Substitutions at a nanobody interface with thioredoxin

The target was a thioredoxin from Bacillota: MSDKITYLTDENFESVLSGAKAAVVDFYADWCGPCMSMVSLYDQLAEEYDGKVVFCKVNTDEQKRLAIKNKVMSIPCFMFYKDGSMAERHDGTMSEVDFKKKLDAIL

The starting binder was a 117-residue nanobody: EVQLVESGGGLVQPGGSLRLSCAASGGTSSSNAMGWFRQAPGKEREFVAAINTEIGLTAYADSVKGRFTISADNSKNTAYLQMNSLKPEDTAVYYCAKILGGDEYDWGQGTLVTVSS

Backbone model:
């Protein structure tokens, strides 16, 4: 829904993340109930942190190789990048408070 | 047409364990996601767990995370749900699903799990 979200593929994963001072990547699938429960919050935060953090998504059904390469074994999985390097990884859902804490840490 | 048959339900005491099986047969499907939903009396059907059978990627509802484990045996077209540390609030009819994408599902007939002293 939000036009502030960049969808990642094998072709743009490295370039998008290396080009961003701060980014977060949501690994998801449409069959994943908890993933779908996070959509509204993720869209809200993408708008709130626009210009500060690049919000990305990987559809694991379409990008199976990215899921495997990043060792994503359960979803949702959120990877927080600072200066092109993964700073933190979180498996599972998150409250708004906890999500913002992690976003602020990579600014 | 795909048919899904759940088995393994029953009556168990709190703290006990059950293992559900869901065997898929018939039809053709490109979907690789199978899982379980559950419905307690007077409640809406809710997501429990699912697995992408091609790469083993899993998802769990927060209420069952750490207690339930989903797995698949592709040679048997079967998914399994190991339910440990069962609680009375886990009492429900458990429905196997083949998740086709979007809001489309193939559903099993359900198997009753009762957790009671």
């Amino acid at each position: 829904m939000s036009d502030k979200i960049t969808y990642l593929t094998d072709e743009n994963f490295e370039s998008v993340l290396s080009g961003a001072k701060a980014a977060v990547v949501d690994f998801y699938a449409d069959w994943c109930g908890p993933c779908m429960s996070m959509v509204s919050l993720y869209d809200q935060l993408a708008e709130e942190y626009d210009g500060k953090v690049v919000f990305c998504k990987v559809n694991t059904d379409e990008q199976k190789r990215l899921a495997i390469k990043n060792k994503v074994m359960s979803i949702p999985c959120f990877m927080f990048y600072k200066d092109g390097s993964m700073a933190e990884r979180h498996d599972g859902t998150m409250s708004e408070v906890d999500f913002k804490k992690k976003l602020d840490a990579i600014l | 047409e795909v048919q899904l048959v759940e088995s393994g339900g029953g009556l168990v005491q709190p703290g006990g364990s059950l293992r559900l099986s869901c065997a898929a047969s018939g039809g053709t499907s490109s979907s690789n996601a199978m899982g379980w939903f559950r419905q307690a009396p007077g409640k809406e059907r809710e997501f429990v767990a699912a697995i992408n059978t091609e790469i083993g990627l899993t998802a769990y509802a927060d209420s069952v995370k750490g207690r339930f484990t989903i797995s698949a045996d592709n040679s048997k077209n079967t998914a399994y749900l190991q339910m440990n540390s069962l609680k009375p609030e886990d009492t429900a009819v458990y429905y196997c699903a083949k998740i086709l994408g979007g809001d489309e599902y193939d559903w099993g007939q359900g198997t009753l799990v009762t957790v009671s002293s």

Residues are numbered sequentially along each chain, not by an antibody scheme. The site lay around the target's W31, next to the redox-active cysteines, and took in T60, D61 and K64, the V72 to I75 loop, and D91 to T93. All the structures and binding effects described here were computed, and none was measured.

At the start, binder residues A33 (CDR1), A50, N52 and L57 (CDR2) and I99 (CDR3) surrounded the target's W31. CDR2 also reached K64 and paired its backbone with the M73 to I75 stretch, while framework residues F47, D62 and K65 made further contacts.

Round 1 tried T58→R/A59→V, which gave a far poorer predicted binder. The binder's T58 had made backbone hydrogen bonds to the target's M73 and I75, with A59 resting against C32 and I75. The variant could not be placed reliably, so there were no new contacts to read. A branched valine may have crowded that backbone pairing, though the arginine could also have been responsible. The starting design was kept.

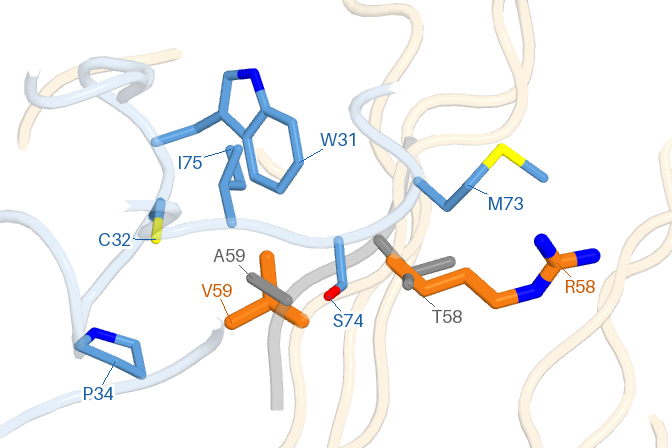
T58→R/A59→V near target W31, C32, M73 and I75, with old side chains in gray, new ones in orange and target residues in blue. These views use one predicted model apiece and draw its polar contacts as dashes; a bond that most other predictions lack is treated as absent in the text.

In round 2, A50→T/N52→T also fell far below the start in predicted binding. Both binder residues had lain against the target's W31, and N52 had hydrogen-bonded to D61. No dependable complex emerged. Threonine adds bulk at 50 and shortens the polar reach at 52, and either change might have spoiled the fit around the tryptophan.

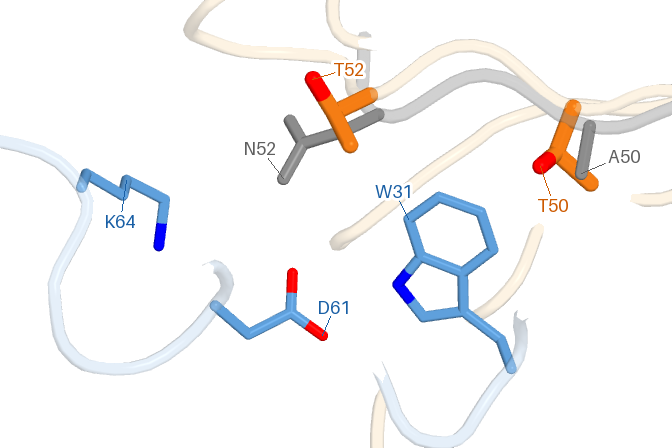
A50→T/N52→T beside target W31, D61 and K64.

With N52→F/A59→F in round 3, the nanobody was again a much poorer predicted binder. Phenylalanine cannot replace the hydrogen bond from N52 to the target's D61, and it is far larger than the alanine that had touched C32 and I75. Crowding is plausible, but the binding geometry was too uncertain to show it.

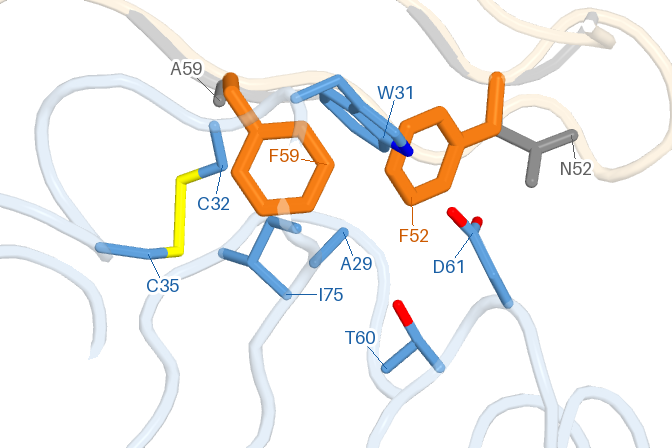
N52→F/A59→F, laid onto the earlier design's pose, near target W31, C32, D61 and I75.

Round 4 introduced N52→Y/L57→F, and predicted binding dropped steeply. The binder's L57 had nestled among the target's W31, T60 and V72 to I75, with N52 also against W31. The model found no convincing placement for the variant, perhaps because two rigid rings did not fit where smaller side chains had. The start remained the best design so far.

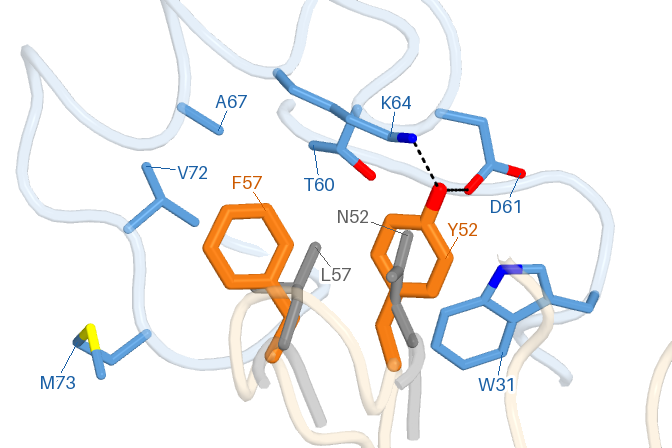
N52→Y/L57→F among target W31, T60, D61, V72 and M73.

The round 5 pair, A33→V/I55→L, produced a better predicted binder. The binder's V33 touched the target's W31 as alanine had, and L55 lay against K64 as isoleucine had. A backbone hydrogen bond also appeared between binder T58 and target S74. Valine may have covered the indole ring more fully, or leucine may have suited the lysine's aliphatic stem, but their effects could not be separated. Both were carried forward in the new best design so far.

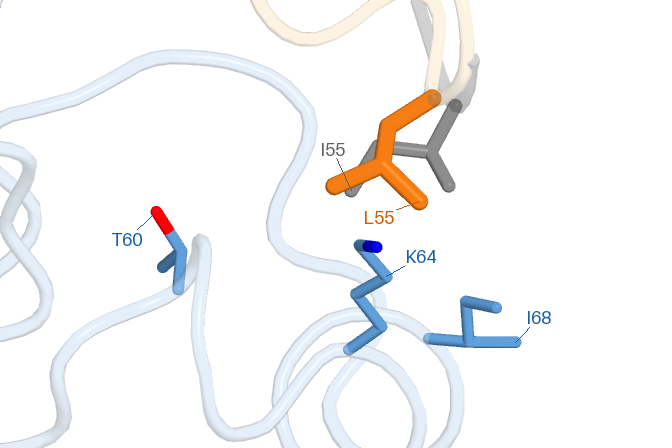
I55→L beside target T60, K64 and I68.

Round 6 made V33→A/G56→A, a poorer predicted binder than the round 5 design. The restored alanine still touched the target's W31, and binder position 56 only grazed M73 with either residue. The result fits the idea that valine's extra carbons helped, although replacing a flexible glycine could equally have strained CDR2. Neither substitution was kept.

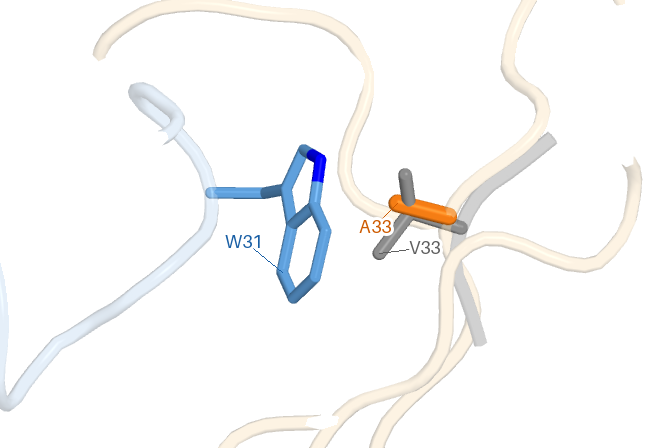
V33→A next to target W31.

Next, in round 7, L57→V/A59→I weakened predicted binding severely. Valine shortened the binder side chain lying between the target's W31 and the V72 to I75 loop, while isoleucine enlarged the one facing C32 and I75. As in the earlier rounds that enlarged A59, no trustworthy complex was obtained, which raised the suspicion that this position had little room.

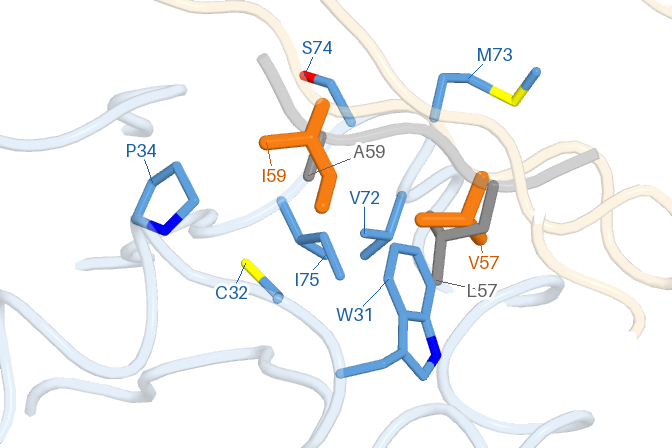
L57→V/A59→I near target W31, C32, M73 and I75.

Round 8 tested E54→D/L55→I and left predicted binding about where it was. The binder's D54 kept the salt bridge to the target's K64, though it lacked glutamate's additional packing, and I55 touched K64 as leucine had. This edge of the interface seemed tolerant of conservative changes. The round 5 design stayed in place.

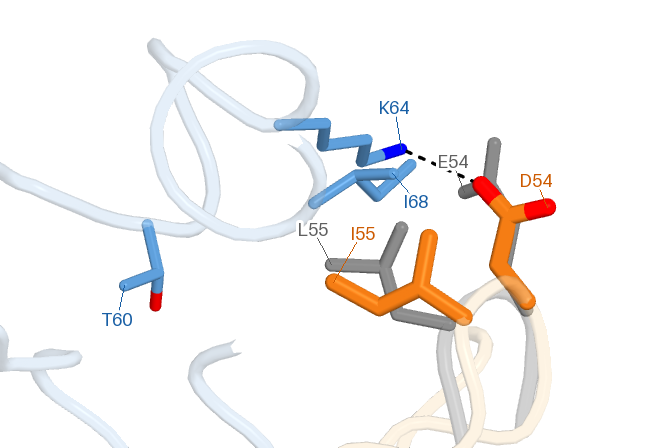
E54→D/L55→I beside target T60, K64 and I68.

V33→F/L57→V, in round 9, made a far poorer predicted binder. The binder's F33 touched the target's W31 and extended to D61. V57 held on to W31 and I75 but lost T60 and V72 to S74, and the bond from binder T58 to target S74 disappeared. A ring pressed against a carboxylate, or an underfilled space at 57, could have been the cost. Since this V57 variant still yielded a defined complex, A59→I became the likelier cause of the uncertain placement in round 7.

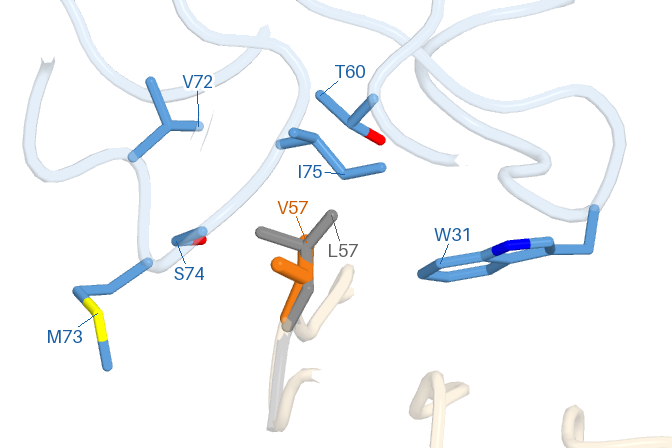
L57→V among target W31, T60 and V72 to I75.

Round 10 combined E54→Q/A59→F, and the predicted binder was much poorer. Glutamine removed the charge that had paired with the target's K64, and phenylalanine again replaced the small residue against C32 and I75. The model could not settle on a complex, as with every enlargement of A59, although each of those came with a second substitution.

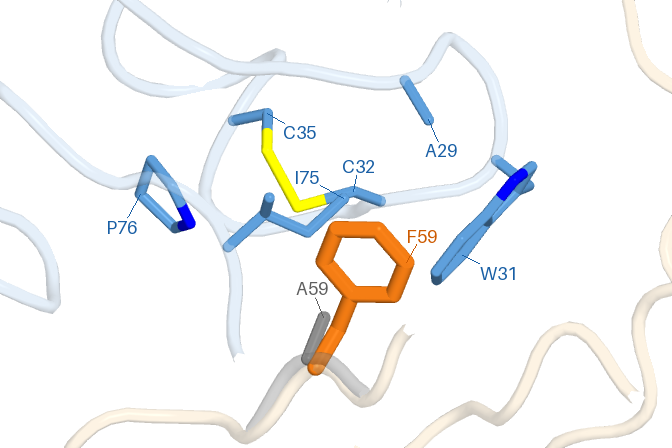
A59→F, laid onto the earlier design's pose, near target W31, C32, C35 and I75.

In round 11, S31→T/I99→A made little difference to predicted binding. The binder's position 31 had no consistent contact before or after. A99 only brushed the target's W31, where isoleucine had packed against it, but binder Y105 gained a hydrogen bond to the W31 backbone, and the T58 bond to S74 was lost. Either I99 contributed little or the new bond compensated. The pair was not adopted.

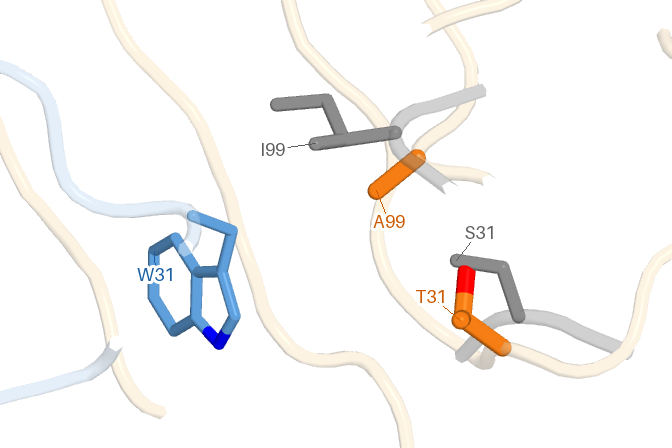
S31→T/I99→A, with target W31.

Round 12 brought L55→S/L100→R, a predicted binder on a par with the best design so far. Serine gave up the contact with the target's K64, and binder position 100 in CDR3 made no lasting contact as leucine or arginine. Hydrophobic packing from 55 therefore looked dispensable, which hints that V33 mattered more in round 5. The round 5 design was retained.

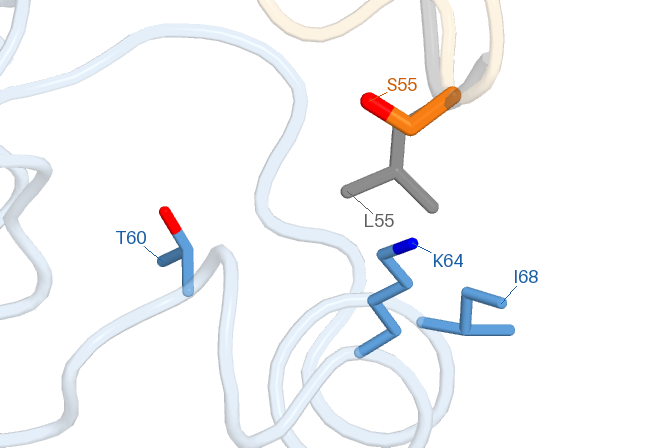
L55→S near target T60, K64 and I68.

For round 13 the substitutions were N52→P/E54→D, and the result was a far poorer predicted binder. The binder's P52 still touched the target's W31 and D54 still paired with K64, but binder L57 came away from W31. Because D54 had been tolerated in round 8, proline was the likelier cause. It restricts the backbone and lacks an amide hydrogen, so it may have reshaped CDR2.

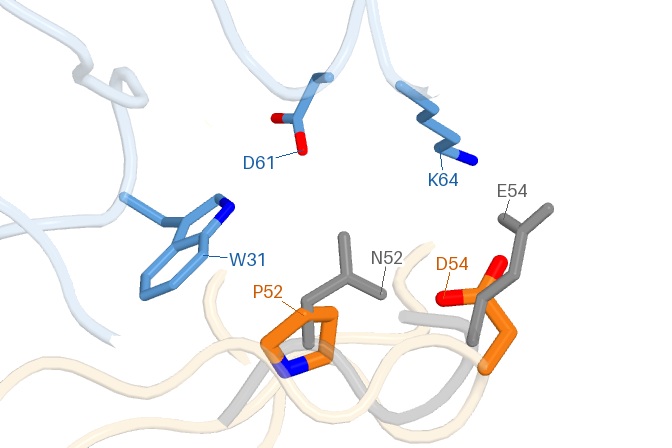
N52→P/E54→D beside target W31, D61 and K64.

Round 14 tried A50→Y/I99→K, which lowered predicted binding greatly. The binder's Y50 reached beyond the target's W31 to A29 and I75 and hydrogen-bonded to D61, while K99 only skimmed D30, W31 and D61. Binder F37 and Y105 came into contact with W31, but N52 and L57 lost it, and the T58 bond to S74 went too. The tyrosine probably displaced the tryptophan from its seat against CDR2, and the new contacts did not make up for the rearrangement.

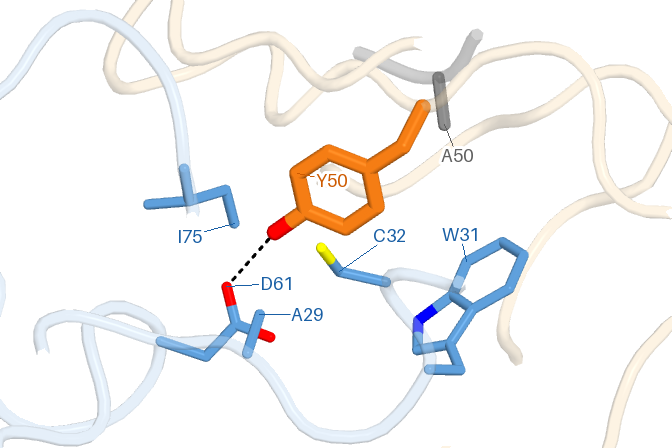
A50→Y among target A29, W31, D61 and I75.

L57→I/G102→R followed in round 15 and gave a better predicted binder. In CDR3, where glycine had made no consistent contact, the binder's R102 formed a salt bridge with the target's D30. I57 kept W31, T60 and I75 but let go of V72 to S74, and the T58 bond to S74 was lost. The new charge pair is the most evident explanation, though isoleucine may also have fitted better. The contacts given up were apparently not essential, so their loss alone is unlikely to explain round 9. Both substitutions were carried into the new best design so far.

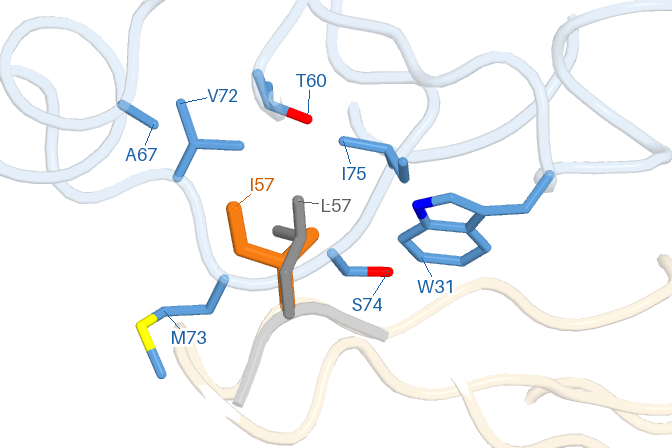
L57→I among target W31, T60, M73 and I75.

Round 16 made E54→W/T58→W, which was a poorer predicted binder than the round 15 design. The binder's W54 lost the salt bridge to the target's K64 and found no stable replacement. W58 kept the backbone pairing with M73 and I75 and packed against M73 and S74, but lacked threonine's further hydrogen bond to the M73 backbone. Binder I57 gained contact with M73, while A59 lost a contact with W31. The added packing seems not to have repaid the lost polar bonds, and the pair was dropped.

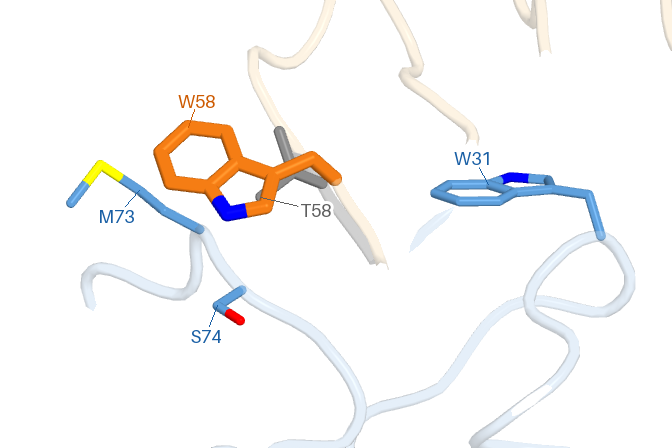
T58→W beside target W31, M73 and S74.

The best design overall came from round 15 and carried A33→V/I55→L/L57→I/G102→R. It was a far better predicted binder than the start, with a confidently modelled interface.

Its sequence was: EVQLVESGGGLVQPGGSLRLSCAASGGTSSSNVMGWFRQAPGKEREFVAAINTELGITAYADSVKGRFTISADNSKNTAYLQMNSLKPEDTAVYYCAKILGRDEYDWGQGTLVTVSS

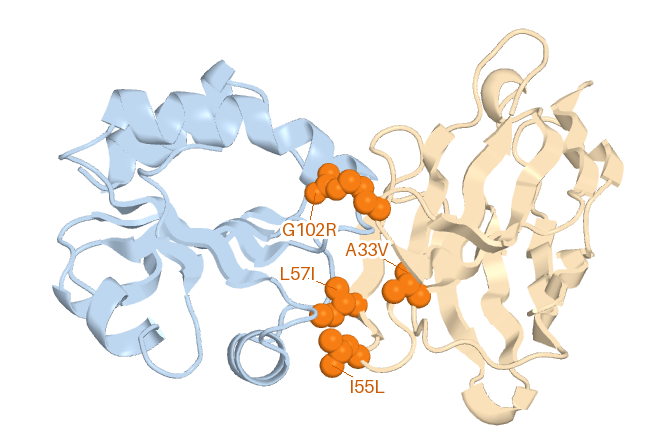
The whole final complex, with the target in pale blue, the binder in pale orange and the side chains that differ from the start as orange spheres.

For this target, the predictions favor a close fit around W31 built from modest side chains: valine at binder position 33, alanine at 50 and 59, and isoleucine at 57, with N52 touching the ring and hydrogen-bonding to D61. They favor keeping the backbone of T58 paired with the target's M73 and I75, and setting complementary charges at the rim, with an acid at 54 for K64 and arginine at 102 for D30. The framework contacts, F47 on the target's G33 and P34, D62 to T93 and K65 to the D91 backbone, were present in both the starting and final designs but were never varied. Binder positions 31, 55, 99 and 100 appeared more forgiving.

Since substitutions always came in pairs, the cautions are inferences. The predictions argue against aromatic rings at 33, 50, 52 or 57, anything larger than alanine at 59, valine at 57, replacing N52, and removing the negative charge at 54.